The starting design is a 76-residue minibinder that rests mainly through its fourth helix on a helical surface of a hydroxylase from Chloroflexota.

Target sequence: MTNERSLDEKLLEEGADWIAEMVSEELGGFIPSELCDLVMQAELKIRTETGDLLMDHDSMAERIMEIFIADPEVPTQDGAVSAFIVREILHWEDEFRSMAGHPRRVRG

Starting binder sequence: QNLRDLPPETRRKVIKQEFKDHPDIIKFLKALEAGKADEIPIEELIEIEKKTASSKDPFRSVRGDIRYTIWKLKRQ

The predicted pose of the binder on its target:
Amino acid sequence: MTNERSLDEKLLEEGADWIAEMVSEELGGFIPSELCDLVMQAELKIRTETGDLLMDHDSMAERIMEIFIADPEVPTQDGAVSAFIVREILHWEDEFRSMAGHPRRVRG
Amino acid sequence: QNLRDLPPETRRKVIKQEFKDHPDIIKFLKALEAGKADEIPIEELIEIEKKTASSKDPFRSVRGDIRYTIWKLKRQ
Repeated sequence: MTNERSLDEKLLEEGADWIAEMVSEELGGFIPSELCDLVMQAELKIRTETGDLLMDHDSMAERIMEIFIADPEVPTQDGAVSAFIVREILHWEDEFRSMAGHPRRVRG
Repeated sequence: QNLRDLPPETRRKVIKQEFKDHPDIIKFLKALEAGKADEIPIEELIEIEKKTASSKDPFRSVRGDIRYTIWKLKRQ
């Protein structure tokens, strides 16, 4: 086993700060890069478990929120983490992938 | 609508129409299409970025492109 992480995982780790800055600016608030990491990790898990590599952002955000709501360490109850925020992170993740030369097709 | 999702000919038309009052944005987008956006001085890119503060396409899409270009240059 030469490397446990794919090239995509390494690129997304590097891009988490960029994604957080894009979402933070658009929302007029602060979105930590750690939240972007959690979203991308959950996304990878969902795509792997379902086998649906083309899942649309709305469906993905809903499934990620199900994971986050069940996690007591994620602050979902006051709207600090919401499906809207998750969807915006997914949008800018795909933009980052496209500009980095590793586009992924997503339905919808 | 994201500029990246448009066919090339449609994208060029949209760029000319939407950014006709922004020759610096047009210059950036042409350089990006040619793979030469990183040749634009970073201080010029920062000034162009300020003009893309809208959250609406097509400015939203351009903001992504310009901020990525700046981010990439800072990492060199």

All structures and binding outcomes here are computational predictions, and none has been measured. On helix 4, binder Y68 and W71 lie against a hydrophobic patch around target W18 and F96, while binder R60, R63 and R67 form salt bridges with target glutamates. In the binder's N-terminal loop, N2 and R4 reach target E95.

With G64I, R67K and W71H in place, the binder is predicted to roughly match the starting design. I64 packs against target W18, W92 and M99, which glycine only grazes, and K67 pairs with target E21 instead of E25. H71 hydrogen-bonds to the backbone of target E14 but gives up target F96, and binder R60 loses target E88. Gains and losses may cancel, and the mutations are not kept.

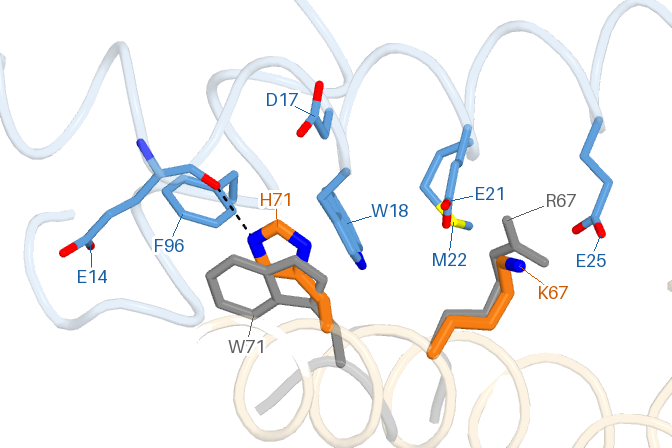
R67K and W71H near target E14, W18, E21, E25 and F96, with old side chains gray, new ones orange and target residues blue. These views use one predicted model apiece and draw its polar contacts as dashes; the description keeps to bonds found in a majority of the models.

For the P8L and G64I mutant, computed binding is far weaker than that of the starting design. Binder P8, in helix 1, has no stable contact with the target, whereas position 64 faces it. No reliable bound structure emerges, so contacts cannot explain the drop.

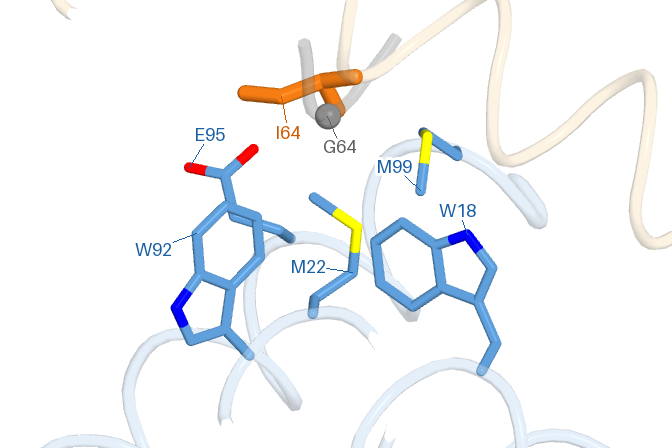
G64I among target W18, M22, W92 and M99.

With the starting design as the baseline, P8L with W71H lowers predicted affinity. The mutant's placement is uncertain. Histidine offers less surface than tryptophan to target W18 and F96, which may contribute, but its effect cannot be separated from that of P8L.

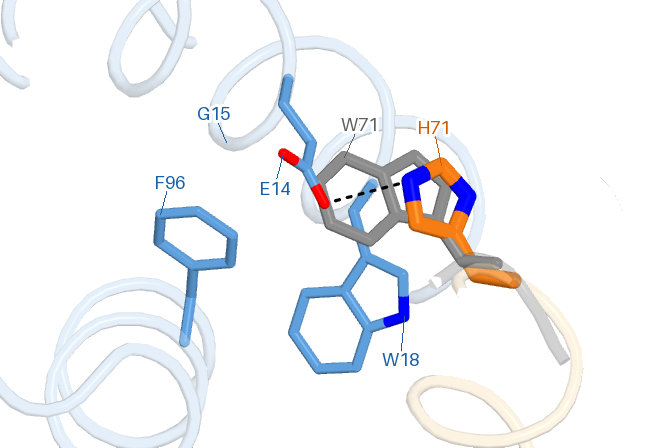
W71H beside target E14, W18 and F96.

Against the target, D5G, I70V and W71R are expected to make a much worse binder, for which no dependable complex is obtained. Of the residues replaced, only W71 touches the target consistently. A flexible, charged arginine is plausibly a poor substitute for its broad ring, although the other mutations could affect the binder's own conformation.

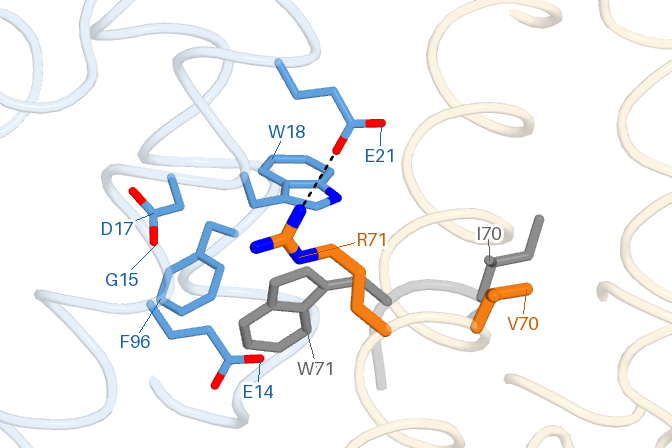
W71R and I70V, shown with target E14, D17, W18, E21 and F96.

The Q17E and W71H mutant's predicted affinity decreases relative to the starting design. Binder Q17 lies in helix 1 without a lasting target contact, and the mutant's binding mode is unresolved. Either the smaller ring at 71 or the extra negative charge against an acidic target could be responsible.

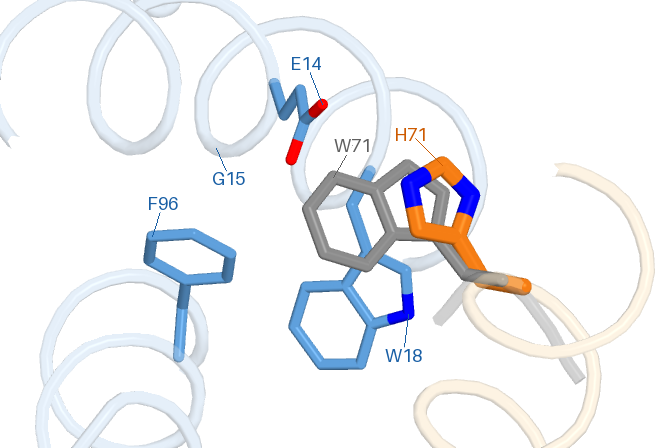
W71H with target E14, G15, W18 and F96.

With I15V, K56E and D65E in place, the binder is predicted to outbind the starting design by a wide margin. On helix 4, D65 only brushes target M99, whereas glutamate, one methylene longer, packs against it. Binder positions 15 (helix 1) and 56 (a loop) hold no target contact before or after, and binder R4 loses its salt bridge to target E95. The added reach at 65 may help, but no mutant isolates it. All three mutations are carried forward in the best design so far.

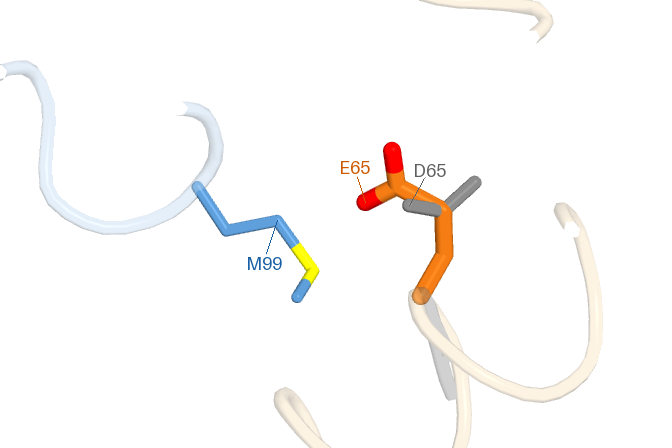
D65E next to target M99.

For the N2Y and S61A mutant, modelled binding is stronger than that of the best design so far. Y2 gives up the hydrogen bond that N2 makes to target E95, and the backbone of binder Q1 supplies one instead. Binder R4 stops packing against target S98. Position 61 makes no persistent contact either way, though alanine may stabilize helix 4. The contacts do not clearly account for the gain. Both mutations are kept, making this the best design so far.

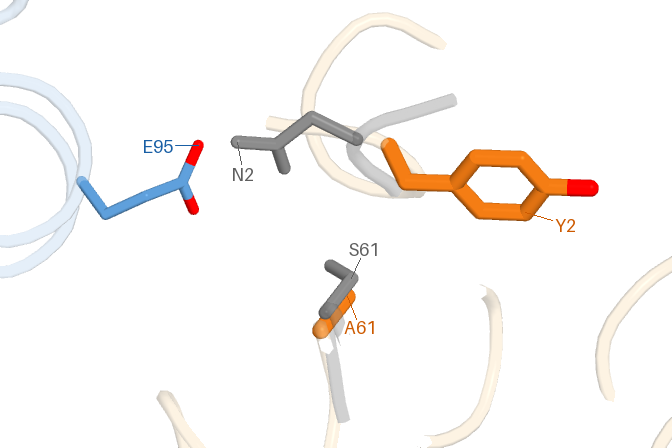
N2Y and S61A, shown with target E95.

With this updated design as the baseline, P8L, R67K and W71H sharply lower predicted affinity. Before mutation, binder R67 hydrogen-bonds to target W18 through a backbone interaction and lies against target M22, while binder W71 covers target E14, W18 and F96. Two successive turns of the binding helix are thus altered, but the mutant cannot be placed reliably enough to show what is lost.

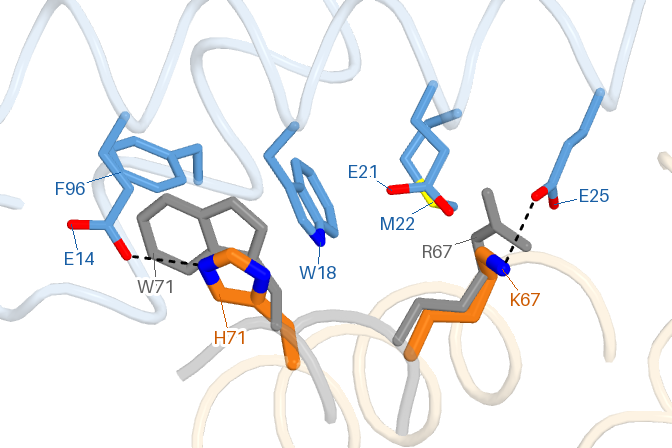
R67K and W71H near target E14, W18, M22 and F96.

Against the target, G64I and W71H make for a much worse predicted binder than the best design so far. I64 again meets target W18, W92 and M99, and H71 again lacks target F96. Binder R60 loses target E88 and H91, and binder Q1 loses its hydrogen bond to target E95. A branched side chain in place of glycine may shift the helix, gaining local packing at the expense of contacts farther along.

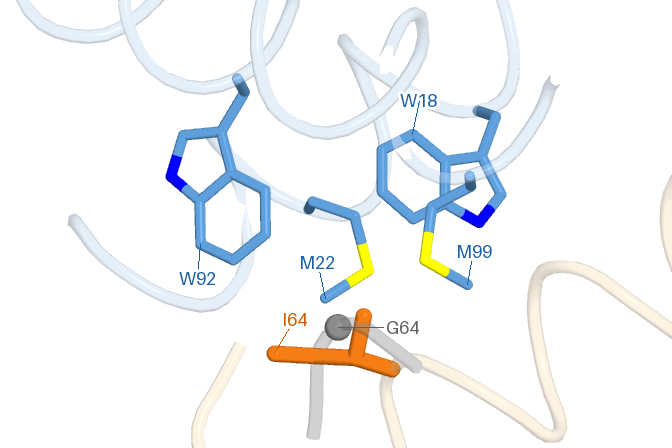
G64I facing target W18, M22, W92 and M99.

The R67K and W71H mutant's computed affinity falls steeply from that of the best design so far. K67 keeps target M22 and forms a salt bridge with target E25, but the hydrogen bond to target W18 disappears. H71 retains only W18 of tryptophan's three target partners. The new charge pair apparently does not make up for these losses.

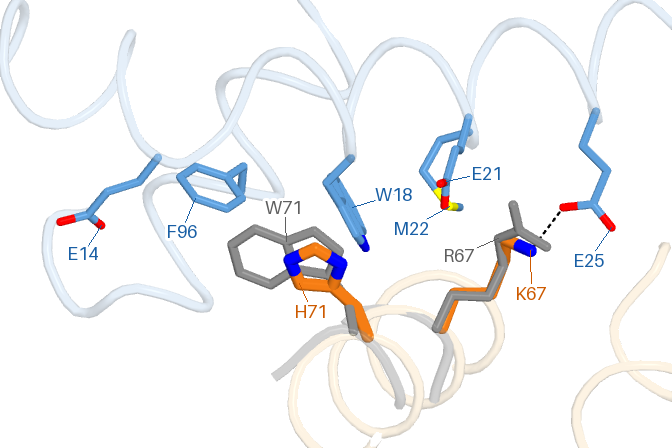
R67K and W71H alongside target W18, M22, E25 and F96.

With G64I, R67K and W71H placed on the best design so far, the binder is predicted to underperform it. I64 packs as before and K67 pairs with target E21 and E25, but binder E49 comes close to the like-charged target E21. H71 lacks target F96, binder R60 loses target E88 and H91, and binder Q1 loses its hydrogen bond. The same mutations are about neutral in the starting design, so their cost appears to depend on the surrounding sequence. The trio also loses less than either W71H pair within it, suggesting that the effects do not simply add.

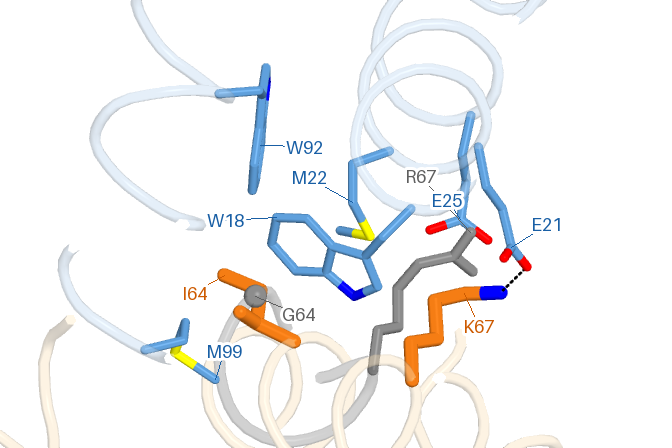
R67K and G64I with target W18, E21, E25, W92 and M99.

For the G64I and R67K mutant, predicted binding is weaker than that of the best design so far. Binder W71 remains and gains a hydrogen bond to target D17, while I64 and K67 keep the packing and salt bridges just described. However, binder Q1 and R60 suffer the same losses, and binder E49 again approaches target E21. Every resolved complex containing I64 lacks the salt bridge from binder R60 to target E88, consistent with isoleucine changing how the helix sits.

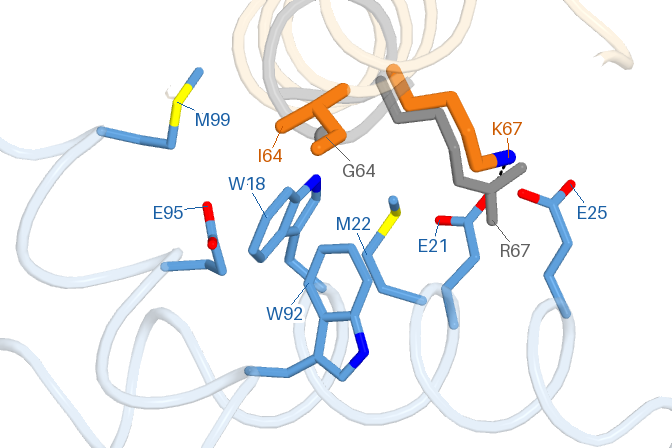
R67K and G64I among target W18, E21, M22, E25, W92 and M99.

Taking the best design so far as the baseline, R60D and R63E greatly reduce expected affinity, and no credible complex results. Binder R60 ordinarily pairs with target E26 and E88 and lies against target H91 and W92, while binder R63 pairs with target E25. Reversing both charges probably turns attraction into repulsion.

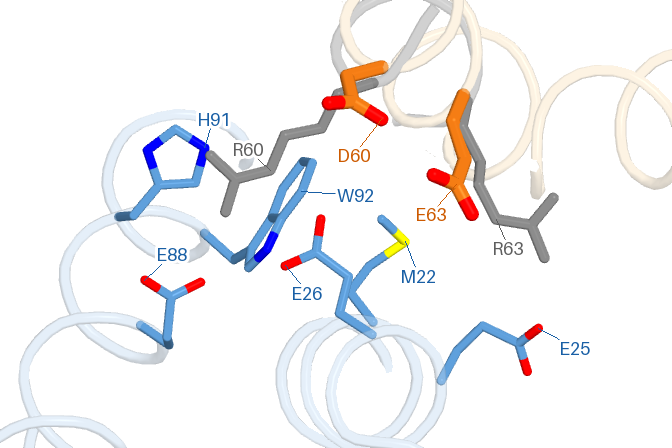
R60D and R63E, overlaid on the earlier design's pose, near target E25, E26, E88, H91 and W92.

Against the target, R4S, R60F and R75S are predicted to make a far poorer binder, with no well-defined placement. Beforehand, binder R4 rests on target M99 and binder R75 only skims target E14. Phenylalanine cannot reproduce the salt bridges of R60, a likely cost, although removing three positive charges may also weaken general attraction to this acidic surface.

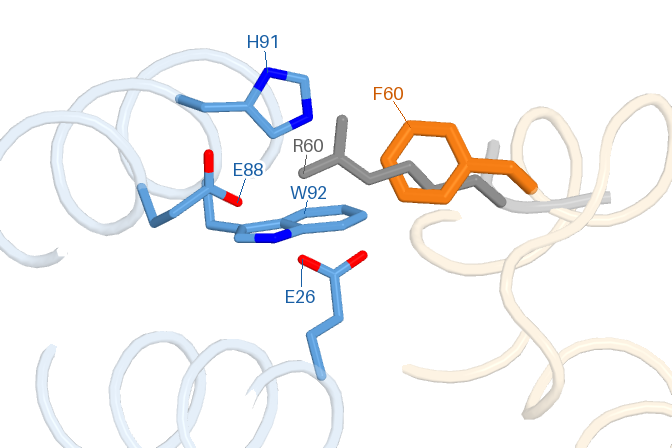
R60F, overlaid on the earlier design's pose, with target E26, E88, H91 and W92.

The Q1N, R4F and A61I mutant's modelled affinity drops far below that of the best design so far. The loop mutations replace residues that touch target E95, S98 and M99, and A61I puts a bulkier, less helix-favoring residue beside binder R60. Without a trustworthy bound structure, the cause remains open.

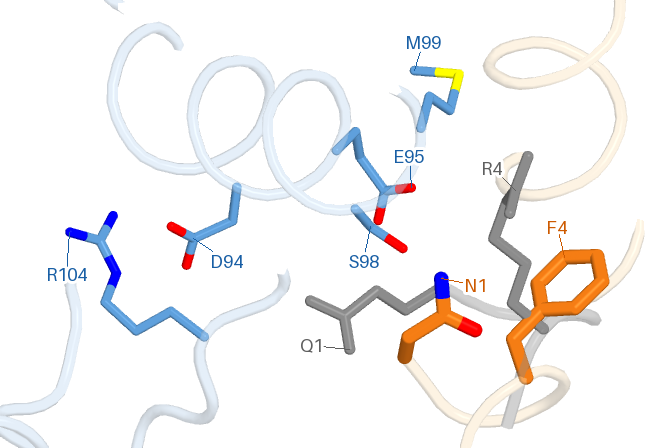
Q1N and R4F near target E95, S98 and M99.

With R60E and Y68F in place, the binder is predicted to fall far short of the best design so far, and its position on the target is uncertain. Y68F removes only a hydroxyl from the ring that contacts target W18, F96, M99 and A100. R60E puts an acid where arginine pairs with target E26 and E88, making it the likelier cause, but Y68F is not tested alone.

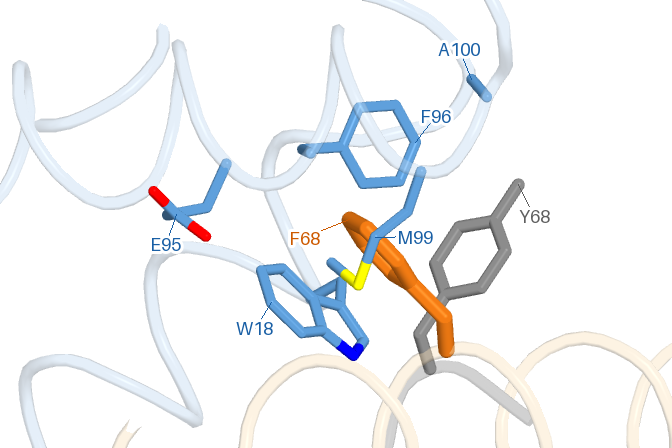
Y68F, overlaid on the earlier design's pose, among target W18, F96, M99 and A100.

The best design overall carries N2Y, I15V, K56E, S61A and D65E. Its interface is modelled with confidence, and its predicted binding is far stronger than that of the starting design.

Final binder sequence: QYLRDLPPETRRKVVKQEFKDHPDIIKFLKALEAGKADEIPIEELIEIEKKTASSEDPFRAVRGEIRYTIWKLKRQ

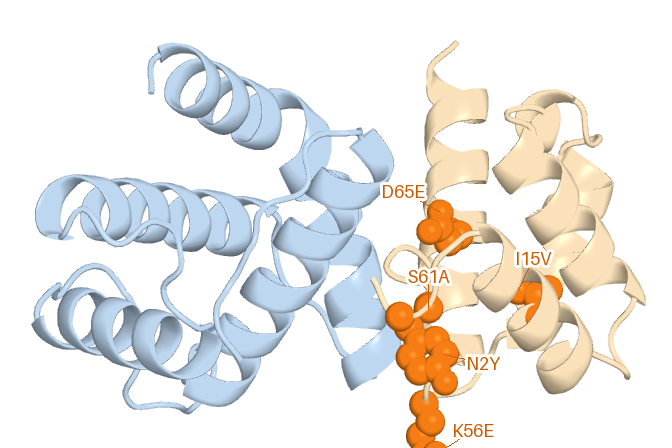
The whole final complex, with the target pale blue, the binder pale orange and side chains that differ from the start as orange spheres.

The predictions favor a binder helix that covers the target's hydrophobic patch and offers positive charge to the neighboring glutamates. Large aromatics at binder positions 68 and 71 suit target W18 and F96, arginines at 60 and 63 suit target E25, E26 and E88, and arginine at 67 lies across target M22. The favored design also keeps glycine at 64, reaches target M99 with binder E65 and R4, and holds target E95 through the backbone of binder Q1. The predictions disfavor combinations that remove or reverse the charge at 60 and, in the improved binder, those with histidine at 71, lysine at 67 or isoleucine at 64, even where new contacts appear. Because every mutant carries several mutations, these preferences at single positions remain inferences.